The target is a thioesterase from Pseudomonadota, possibly a single domain of the full protein.

Target sequence: MQWDHPHPHLLNVTVQDQHIDLMRHTNNVVYLQWLEDVAWAHSIALGLGPAQYEALGHGMVVRQHELTYIQATRLGDELVLATWLTHADKLTLQRHYQFVRQADGATVFRGKTHFVCVDIAQGKVRRMPEAFFSAYSAAVIPQVS

Starting binder, a 68-residue minibinder: NLDYDDGYYKGGKMTKKEIIEFTEARLKKVQDKLEKEKDPEYIREYRKRRIKALKVIIKEVKEAAKKQ

Here is the predicted structure of the unmutated complex.
């Protein structure tokens, strides 16, 4: 498979009955759920899952999603969900997504998410703890020219 | 499974000790990949940065545990 990024984090899913709407295609809301699933899978792999958010009293919250539905998917389609970080600073994090159907290598979905760091107890925007900034900034792999 | 490289994620509340152990297991997995896999230099540098970052997470979780 050819990805928009040289080293994405990957998660495999299969389109199941509960995902299908009346058009016999995957409901658009499912792609949002899948993008959250792969984003958490990646953050957990980086060492920043819900438990670390709680222990450190900070978390990343969504400010905006940008979702692009490229091709419909159907019951039984096997997809690879890919994600990577494109930007990290002391306050914000940007994440991209690309979902590919395994059968034909077609990109069926692309997305972007803008996150902001918050103090969990107060819900206020806060600068990332060093643990957050070091983990997320390390995961931004520079583009090879 | 919410983690391709780790077989476990609890949906419930974890103790501070469990959080540290889980993060240490993650660190070991990245260290093992750096040692065993033949990766391009930019991936090797990425893994080195991840190792450093995981150590910072462990340190800060340990420090947070002492305040409670």
């Amino acid at each position: 498979m050819q990805w928009d990024h040289p080293h994405p984090h990957l998660l495999n899913v299969t389109v199941q009955d509960q995902h299908i709407d009346l058009m016999r295609h995957t409901n658009n809301v499912v792609y949002l759920q899948w993008l959250e699933d792969v984003a958490w899978a990646h953050s957990i792999a980086l060492g920043l899952g819900p438990a670390q958010y709680e222990a450190l009293g900070h978390g990343m919250v969504v400010r905006q999603h940008e979702l692009t539905y490229i091709q419909a998917t159907r019951l039984g389609d096997e997809l690879v969900l890919a994600t990577w970080l494109t930007h990290a600073d002391k306050l914000t994090l940007q994440r991209h997504y690309q979902f590919v159907r395994q059968a034909d290598g077609a990109t069926v979905f692309r997305g972007k998410t803008h996150f902001v760091c918050v103090d969990i107890a107060q819900g206020k925007v806060r600068r990332m703890p060093e643990a957050f900034f070091s983990a997320y900034s390390a995961a931004v792999i520079p583009q090879v020219s | 499974n919410l983690d391709y490289d780790d077989g476990y994620y609890k949906g419930g509340k974890m103790t501070k000790k469990e959080i540290i152990e889980f993060t240490e297991a993650r660190l070991k997995k990245v260290q093992d990949k750096l040692e065993k896999e033949k990766d391009p230099e930019y991936i090797r540098e990425y893994r080195k940065r991840r190792i450093k970052a995981l150590k910072v997470i462990i340190k800060e979780v340990k420090e947070a545990a002492k305040k409670q």

Everything below, structures and outcomes alike, is computed; no assay has measured whether any of these designs binds.

Round 1 introduces p.Thr23Tyr into the parent sequence, the name used here for the best design so far. Affinity annotation (p.Thr23Tyr): a large predicted decline from the parent sequence, which therefore stays as it is. Binder Thr23 lies on the first helix, where its side chain hydrogen-bonds to target Gln52. With Tyr23 the model no longer places the binder dependably, so there are no new contacts to read. A likely reason is size: Tyr is far bulkier than Thr, and a spot that suits a small polar side chain may not have room for it.

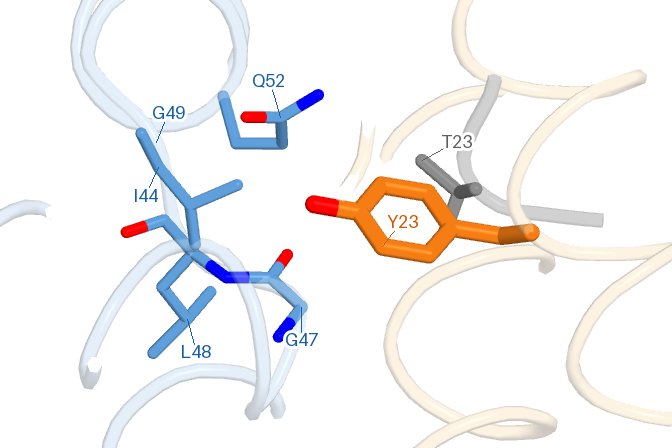
Close-up of p.Thr23Tyr, with the old side chain in gray, the new one in orange, and target residues including Ile44, Leu48 and Gln52 in blue. Throughout, dashed lines are the polar contacts of just the one model drawn; the text goes by what most predictions agree on, which may be fewer bonds.

Round 2 changes a neighbor on the same helix, p.Phe22Val. The variant vs. the parent sequence (predicted binding): advantage to the variant, which becomes the new parent. Here the contacts offer no explanation. Neither Phe22 nor Val22 holds a steady contact with the target, so whatever helps is not a visible interaction across the interface. The mutation swaps a large aromatic side chain for a smaller aliphatic one, and both are nonpolar.

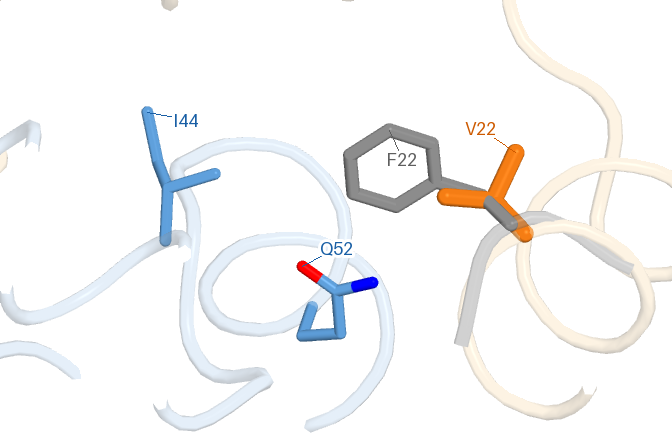
Close-up of p.Phe22Val, with target residues Ile44 and Gln52.

Round 3 makes two mutations, p.Asp5Phe/p.Val61Leu. Introduced into the parent sequence, the pair produces a predicted gain in binding to the target, and both mutations are carried forward. Asp5, in the binder's N-terminal loop, has no steady target contact; Phe5 packs against target Asp37, Trp40 and Ala41. On the second helix, Val61 touches Ala55 and Leu56, while the longer Leu61 reaches Gln52 and Leu56. A few contacts made by binder Lys16, Tyr42 and Tyr46 disappear. The gain probably reflects more nonpolar surface being buried, but the round cannot divide the credit between the two positions.

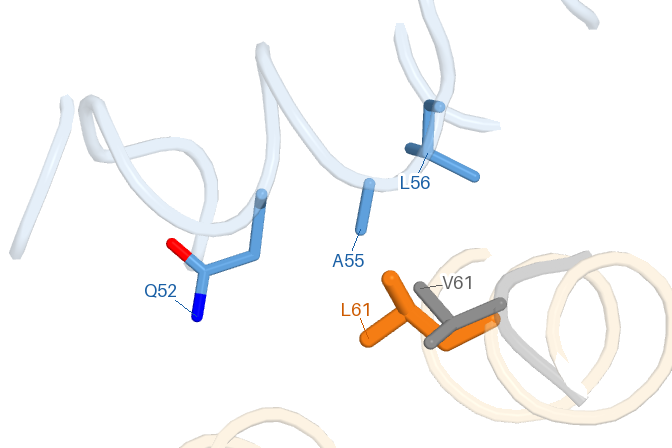
Close-up of p.Val61Leu, with target residues Gln52, Ala55 and Leu56.

Round 4 combines p.Tyr4Pro/p.Arg50Ser. Affinity annotation (p.Tyr4Pro/p.Arg50Ser): a large predicted decline from the parent sequence, so neither mutation is kept. Tyr4, in the N-terminal loop, has no steady target contact to lose. Arg50, on the second helix, does: its side chain hydrogen-bonds to the backbone of target Ala45 and packs on Leu46. The variant has no reliable predicted placement. Ser is too short to replace much of what Arg50 does, which may contribute, but Pro also restricts the backbone, and the two effects cannot be separated here.

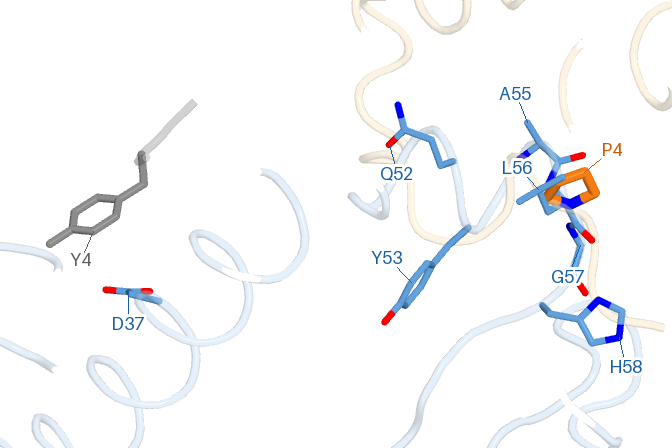
Close-up of p.Tyr4Pro, the variant laid onto the parent's pose, with target residues including Asp37, Gln52, Tyr53 and Leu56.

Round 5 tries p.Lys13Arg. The variant vs. the parent sequence (predicted binding): a tie, and the parent stays. Lys13 sits in the loop just before the first helix and only grazes target Glu54. Arg13 forms a salt bridge with that Glu. Both side chains are positively charged and so suit an acidic neighbor; the firmer pairing seems to add little by itself, perhaps because the charge match was already there.

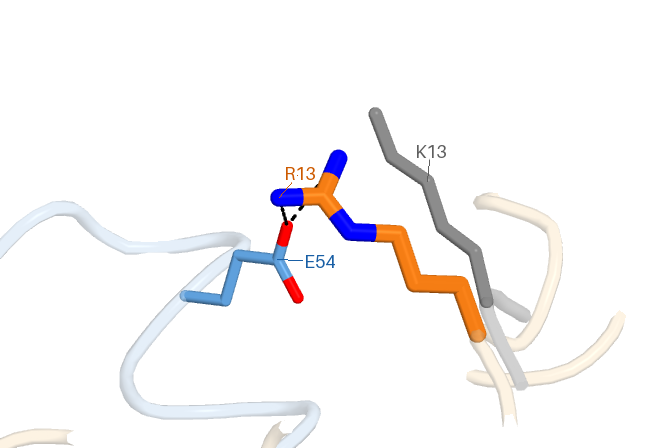
Close-up of p.Lys13Arg, with target residue Glu54.

Round 6 pairs p.Phe5Tyr/p.Ala53Phe. Introduced into the parent sequence, these mutations produce a large predicted loss in binding to the target, and they are dropped. Before the change, Phe5 packs on target Asp37, Trp40 and Ala41, and Ala53, on the second helix, lies against Ser134 and Ala135. Afterward the model finds no trustworthy pose. The more drastic step is at 53, where a small residue in contact with the target becomes a large aromatic one, so crowding is a plausible cause, though Tyr5 is not cleared.

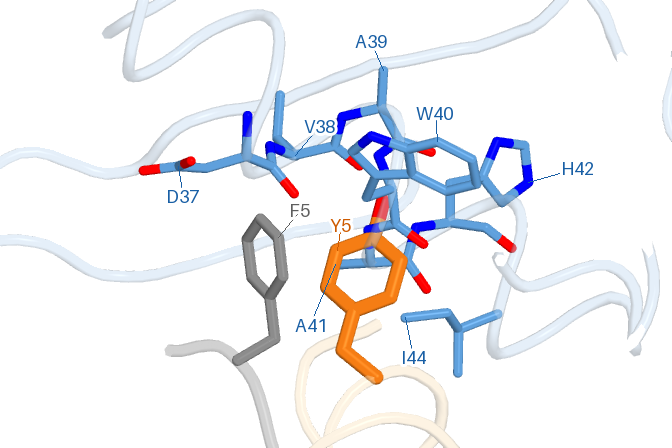
Close-up of p.Phe5Tyr, the variant laid onto the parent's pose, with target residues including Asp37, Trp40, Ala41 and Ile44.

Round 7 tests p.Ile43Met/p.Leu61Ala. Affinity annotation (p.Ile43Met/p.Leu61Ala): a large predicted decline from the parent sequence, which is retained. Both positions are on the second helix. Met43 still packs on target His7, as Ile43 does. Ala61, however, loses Gln52 and only brushes Leu56. Binder Tyr4 picks up a contact with Trp40, which does not make up the difference. The lost nonpolar contact at 61 is the likelier cause, but this round alone does not prove it.

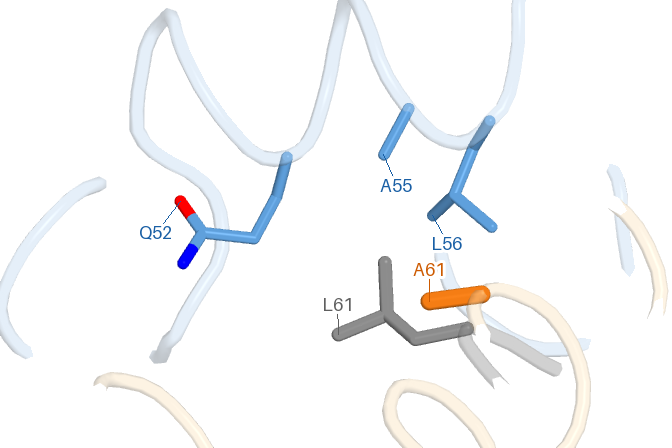
Close-up of p.Leu61Ala, with target residues Gln52, Ala55 and Leu56.

Round 8 brings in p.Lys13Asp/p.Val56Lys. The variant vs. the parent sequence (predicted binding): a large advantage to the parent, which stands. Asp13 has no steady contact with target Glu54, as expected when two negative charges face each other. On the second helix, Val56 packs on Glu130 and Ala131; Lys56 exchanges this for a salt bridge with Glu130. That new bridge evidently does not rescue the design, and the round leaves open which mutation costs more.

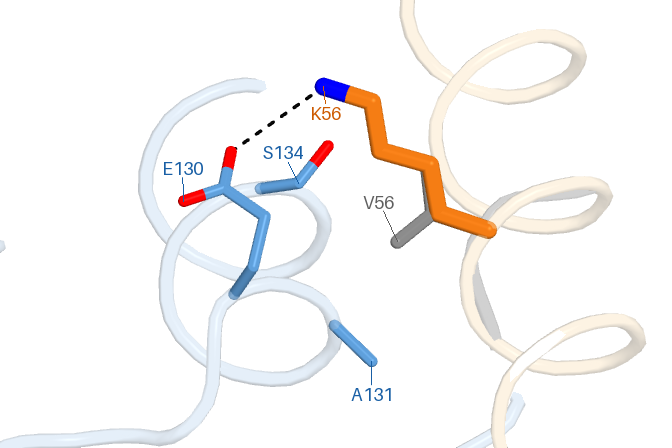
Close-up of p.Val56Lys, with target residues Glu130, Ala131 and Ser134.

Round 9 changes two adjacent residues on the second helix, p.Arg49Lys/p.Arg50Met. Introduced into the parent sequence, they produce a predicted loss in binding to the target, and the parent is unchanged. Arg49 hydrogen-bonds to the backbone of target Ala138 and packs on it; Lys49 keeps only the packing. Arg50 hydrogen-bonds to the backbone of Ala45 and packs on Leu46; Met50 merely skims both. Lys13 gains a salt bridge with Glu54, but two side-chain hydrogen bonds are gone, which probably matters more.

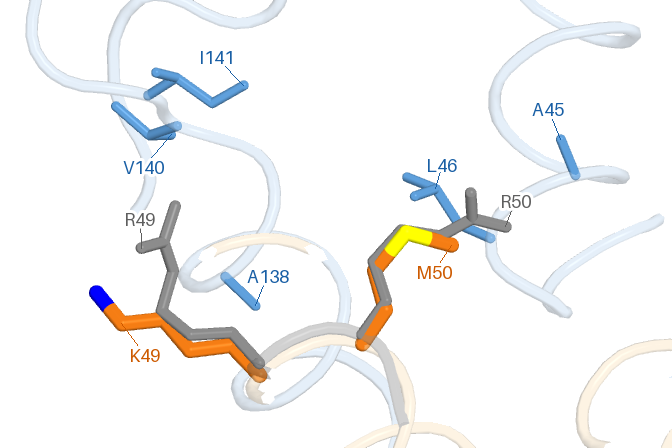
Close-up of p.Arg49Lys and p.Arg50Met, with target residues Ala45, Leu46, Ala138, Val140 and Ile141.

Round 10 substitutes p.Leu61Met. Affinity annotation (p.Leu61Met): a predicted decline from the parent sequence, so Leu61 remains. The contacts do not account for this: Met61 keeps Gln52 and Leu56 and adds Ala55. One possibility is that Met, being more flexible than Leu, pays more to settle into a single arrangement.

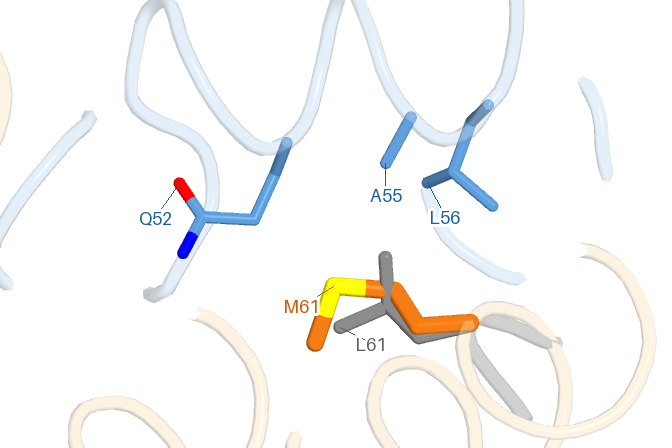
Close-up of p.Leu61Met, with target residues Gln52, Ala55 and Leu56.

Round 11 joins p.Thr23Phe/p.Ile43Val. The variant vs. the parent sequence (predicted binding): a large advantage to the parent, which is kept. Thr23 loses its hydrogen bond to target Gln52, since Phe has no polar group in its side chain to make one. Ile43, which packs on His7, becomes slightly smaller. No dependable pose emerges. Bulk at 23 is the likelier problem, in keeping with the result for Tyr there, but the pair is not separated.

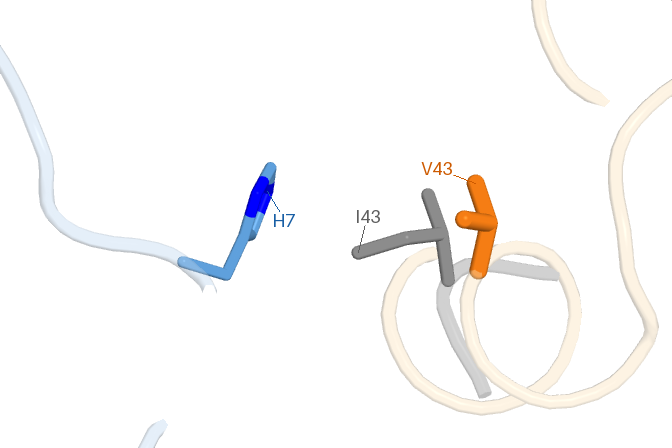
Close-up of p.Ile43Val, the variant laid onto the parent's pose, with target residue His7.

Round 12 reverses a charge with p.Arg49Glu. Introduced into the parent sequence, it produces a predicted loss in binding to the target, and Arg49 stays. Arg49's hydrogen bond to the backbone of Ala138 disappears, and Glu49 hardly meets that residue. Losing the hydrogen bond is a reasonable explanation, and it also fits the earlier Lys49 variant, which kept the positive charge but not the bond.

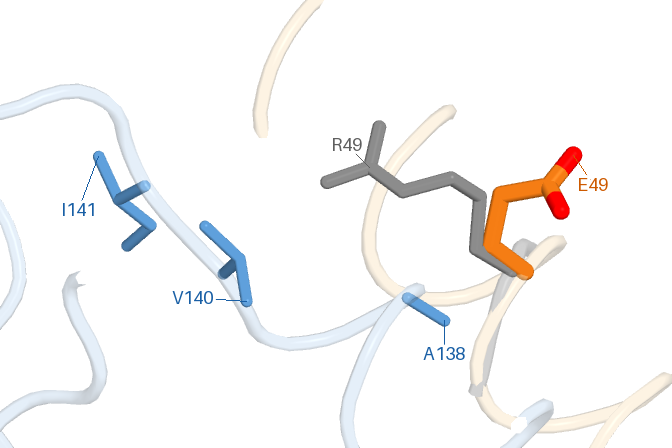
Close-up of p.Arg49Glu, with target residues Ala138, Val140 and Ile141.

Round 13 replaces two aromatic residues on the second helix, p.Tyr42Met/p.Tyr46Val. Affinity annotation (p.Tyr42Met/p.Tyr46Val): a predicted decline from the parent sequence, which carries on. Position 42 makes only light contact with target Pro6 either way. Position 46 changes more: Tyr46 packs on His7, Ala139 and Ile141, whereas Val46 just grazes His7 and Ile141. Arg50 also loses its hydrogen bond to Ala45. The smaller side chain at 46 probably leaves the surface poorly covered.

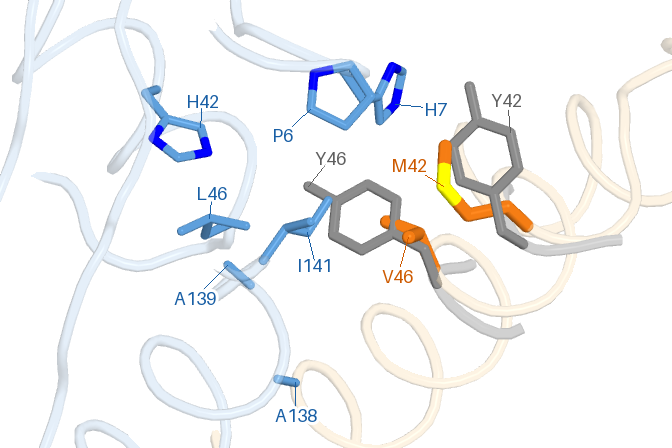
Close-up of p.Tyr42Met and p.Tyr46Val, with target residues including Pro6, His7, Leu46, Ala139 and Ile141.

Round 14 combines p.Lys13Arg/p.Arg50His. The variant vs. the parent sequence (predicted binding): advantage to the variant, and both mutations enter the parent. Arg13 packs on target Glu54 and forms a salt bridge with it. His50 still packs on Leu46, and its side chain hydrogen-bonds to the backbone of both Ala45 and Leu46. Tyr42 now packs on Pro6 and Ile141, and Tyr46 regains Ala138. Since Arg13 alone gave a tie, the gain probably depends on His50, either by itself or together with Arg13; His50 is not tested alone.

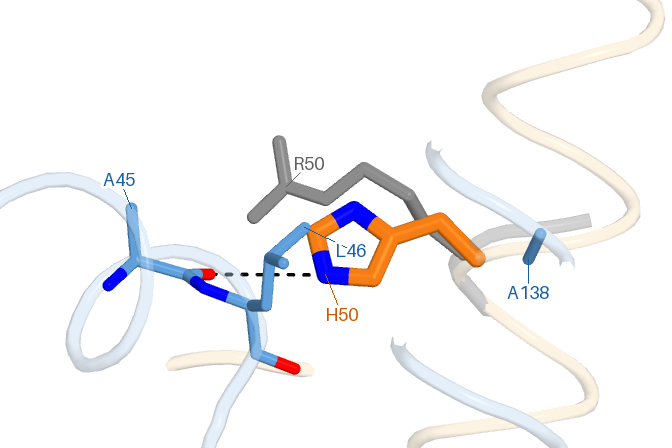
Close-up of p.Arg50His, with target residues Ala45, Leu46 and Ala138.

Round 15 makes p.Leu61Ala on its own. Introduced into the parent sequence, it produces a large predicted loss in binding to the target, and Leu61 is retained. Contact with Gln52 vanishes and contact with Leu56 becomes marginal. Ala is simply too short to fill the space Leu occupies. This also shows that the same mutation could account for much of the damage in round 7.

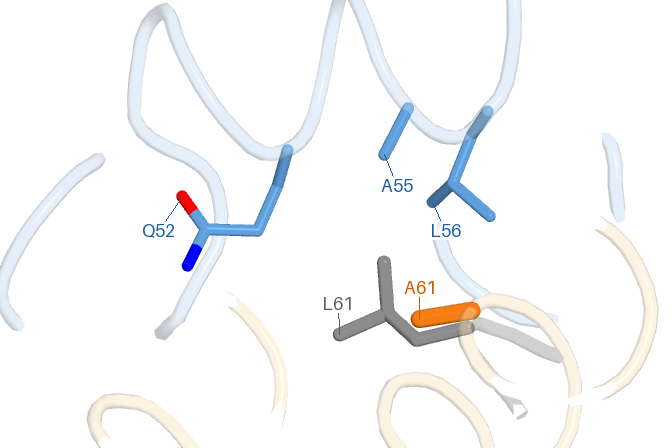
Close-up of p.Leu61Ala, with target residues Gln52, Ala55 and Leu56.

Round 16 tests p.Arg26Gln/p.Val56Lys. Affinity annotation (p.Arg26Gln/p.Val56Lys): a large predicted decline from the parent sequence, which remains in place. On the first helix, Arg26 packs on target Ala45; the side chain of Gln26 instead hydrogen-bonds to the backbone of Ile44. Lys56 forms a salt bridge with Glu130 and still packs on Ala131. Elsewhere, Tyr8 loses Pro50 and Glu60 loses its packing on Glu130. Placing a charge where a nonpolar side chain had packed may outweigh the new bridge, though Gln26 could share the blame.

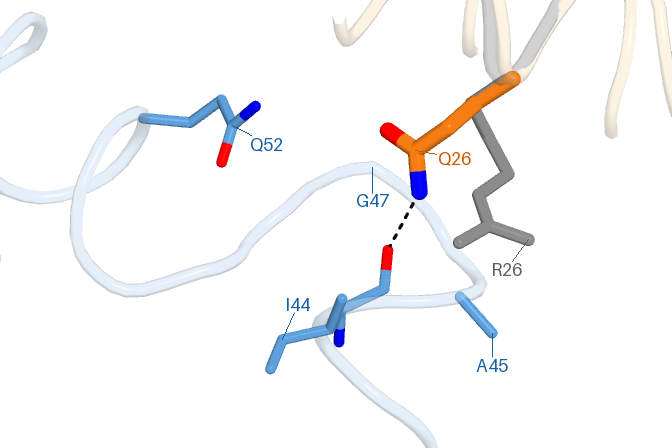
Close-up of p.Arg26Gln, with target residues Ile44, Ala45, Gly47 and Gln52.

Round 17 removes one hydroxyl group, p.Tyr46Phe. The variant vs. the parent sequence (predicted binding): a tie, so the parent is not replaced. Phe46 keeps His7, Ala138 and Ala139, and trades Ile141 for Leu46. Tyr42 gains a side-chain hydrogen bond to the backbone of Pro6, while Tyr8 loses Pro50. The aromatic ring appears to do most of the work at 46, with the hydroxyl dispensable.

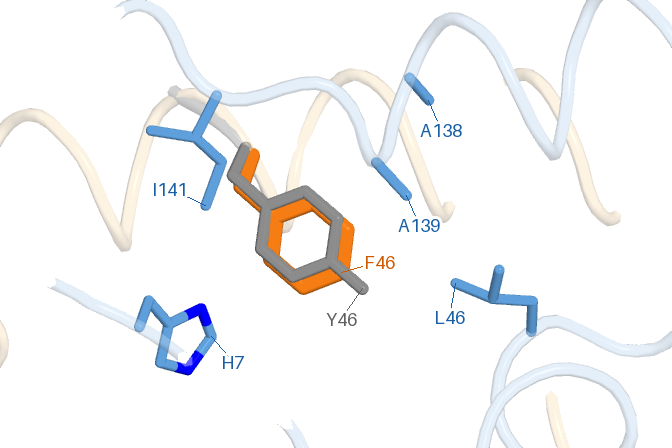
Close-up of p.Tyr46Phe, with target residues His7, Leu46, Ala138, Ala139 and Ile141.

Round 18 introduces p.Phe5Tyr/p.Glu60His. Introduced into the parent sequence, the pair produces a predicted loss in binding to the target, and neither mutation is adopted. Phe5, which in this parent packs on Ile44, becomes a Tyr that only skims Asp37. Glu60, near the end of the second helix, sits uncomfortably close to the like-charged Glu130, yet its side chain hydrogen-bonds to the backbone of Ala131. His60 avoids the charge clash but keeps only packing on Ala131. The lost hydrogen bond and the weaker contact at 5 may both contribute.

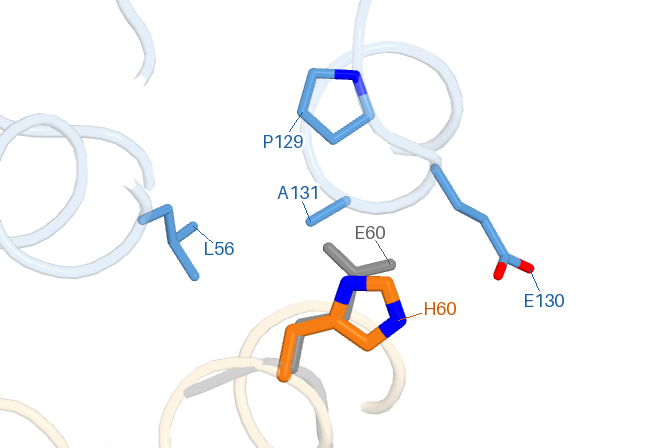
Close-up of p.Glu60His, with target residues Leu56, Pro129, Glu130 and Ala131.

The overall best is the design from round 14, which carries p.Asp5Phe, p.Lys13Arg, p.Phe22Val, p.Arg50His and p.Val61Leu. It is predicted to bind far better than the starting binder, with a confidently modelled interface.

Final binder: NLDYFDGYYKGGRMTKKEIIEVTEARLKKVQDKLEKEKDPEYIREYRKRHIKALKVIIKELKEAAKKQ

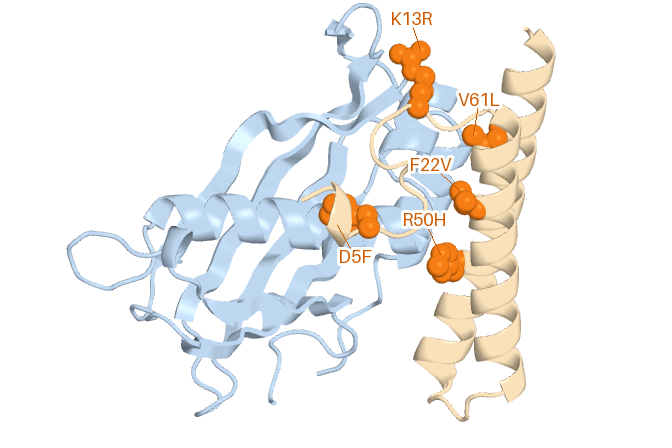
The whole final complex, with the target in pale blue, the binder in pale orange, and the side chains that differ from the start as orange spheres.

What does this target want from a binder? The predictions favor a second helix that supplies most of the contacts. Position 61 calls for Leu: Ala is much too small, and Met falls short despite similar contacts. Position 46 wants an aromatic ring, Tyr or Phe, against His7 and the alanines at 138 and 139. Position 49 favors Arg, whose side chain can hydrogen-bond to the backbone of Ala138. Position 50 needs a side chain that reaches the backbone of Ala45 and packs on Leu46; His does both, and Arg is a workable second choice. Position 56 is best left as nonpolar Val, since both designs with Lys there fare far worse, although each carries another mutation.

On the first helix, position 23 should stay small and polar to meet Gln52; large aromatics are best avoided. In the loops, a positive charge at 13 suits Glu54, with Arg and Lys nearly equal when exchanged alone, and Phe looks preferable to Tyr at 5, a lesson drawn only from paired mutations. The same caution applies to keeping Ala53 small and Glu60 in place. Finally, a new salt bridge or an extra contact is not a gain in itself: the predictions reward it only when it does not cost a good fit or an existing hydrogen bond.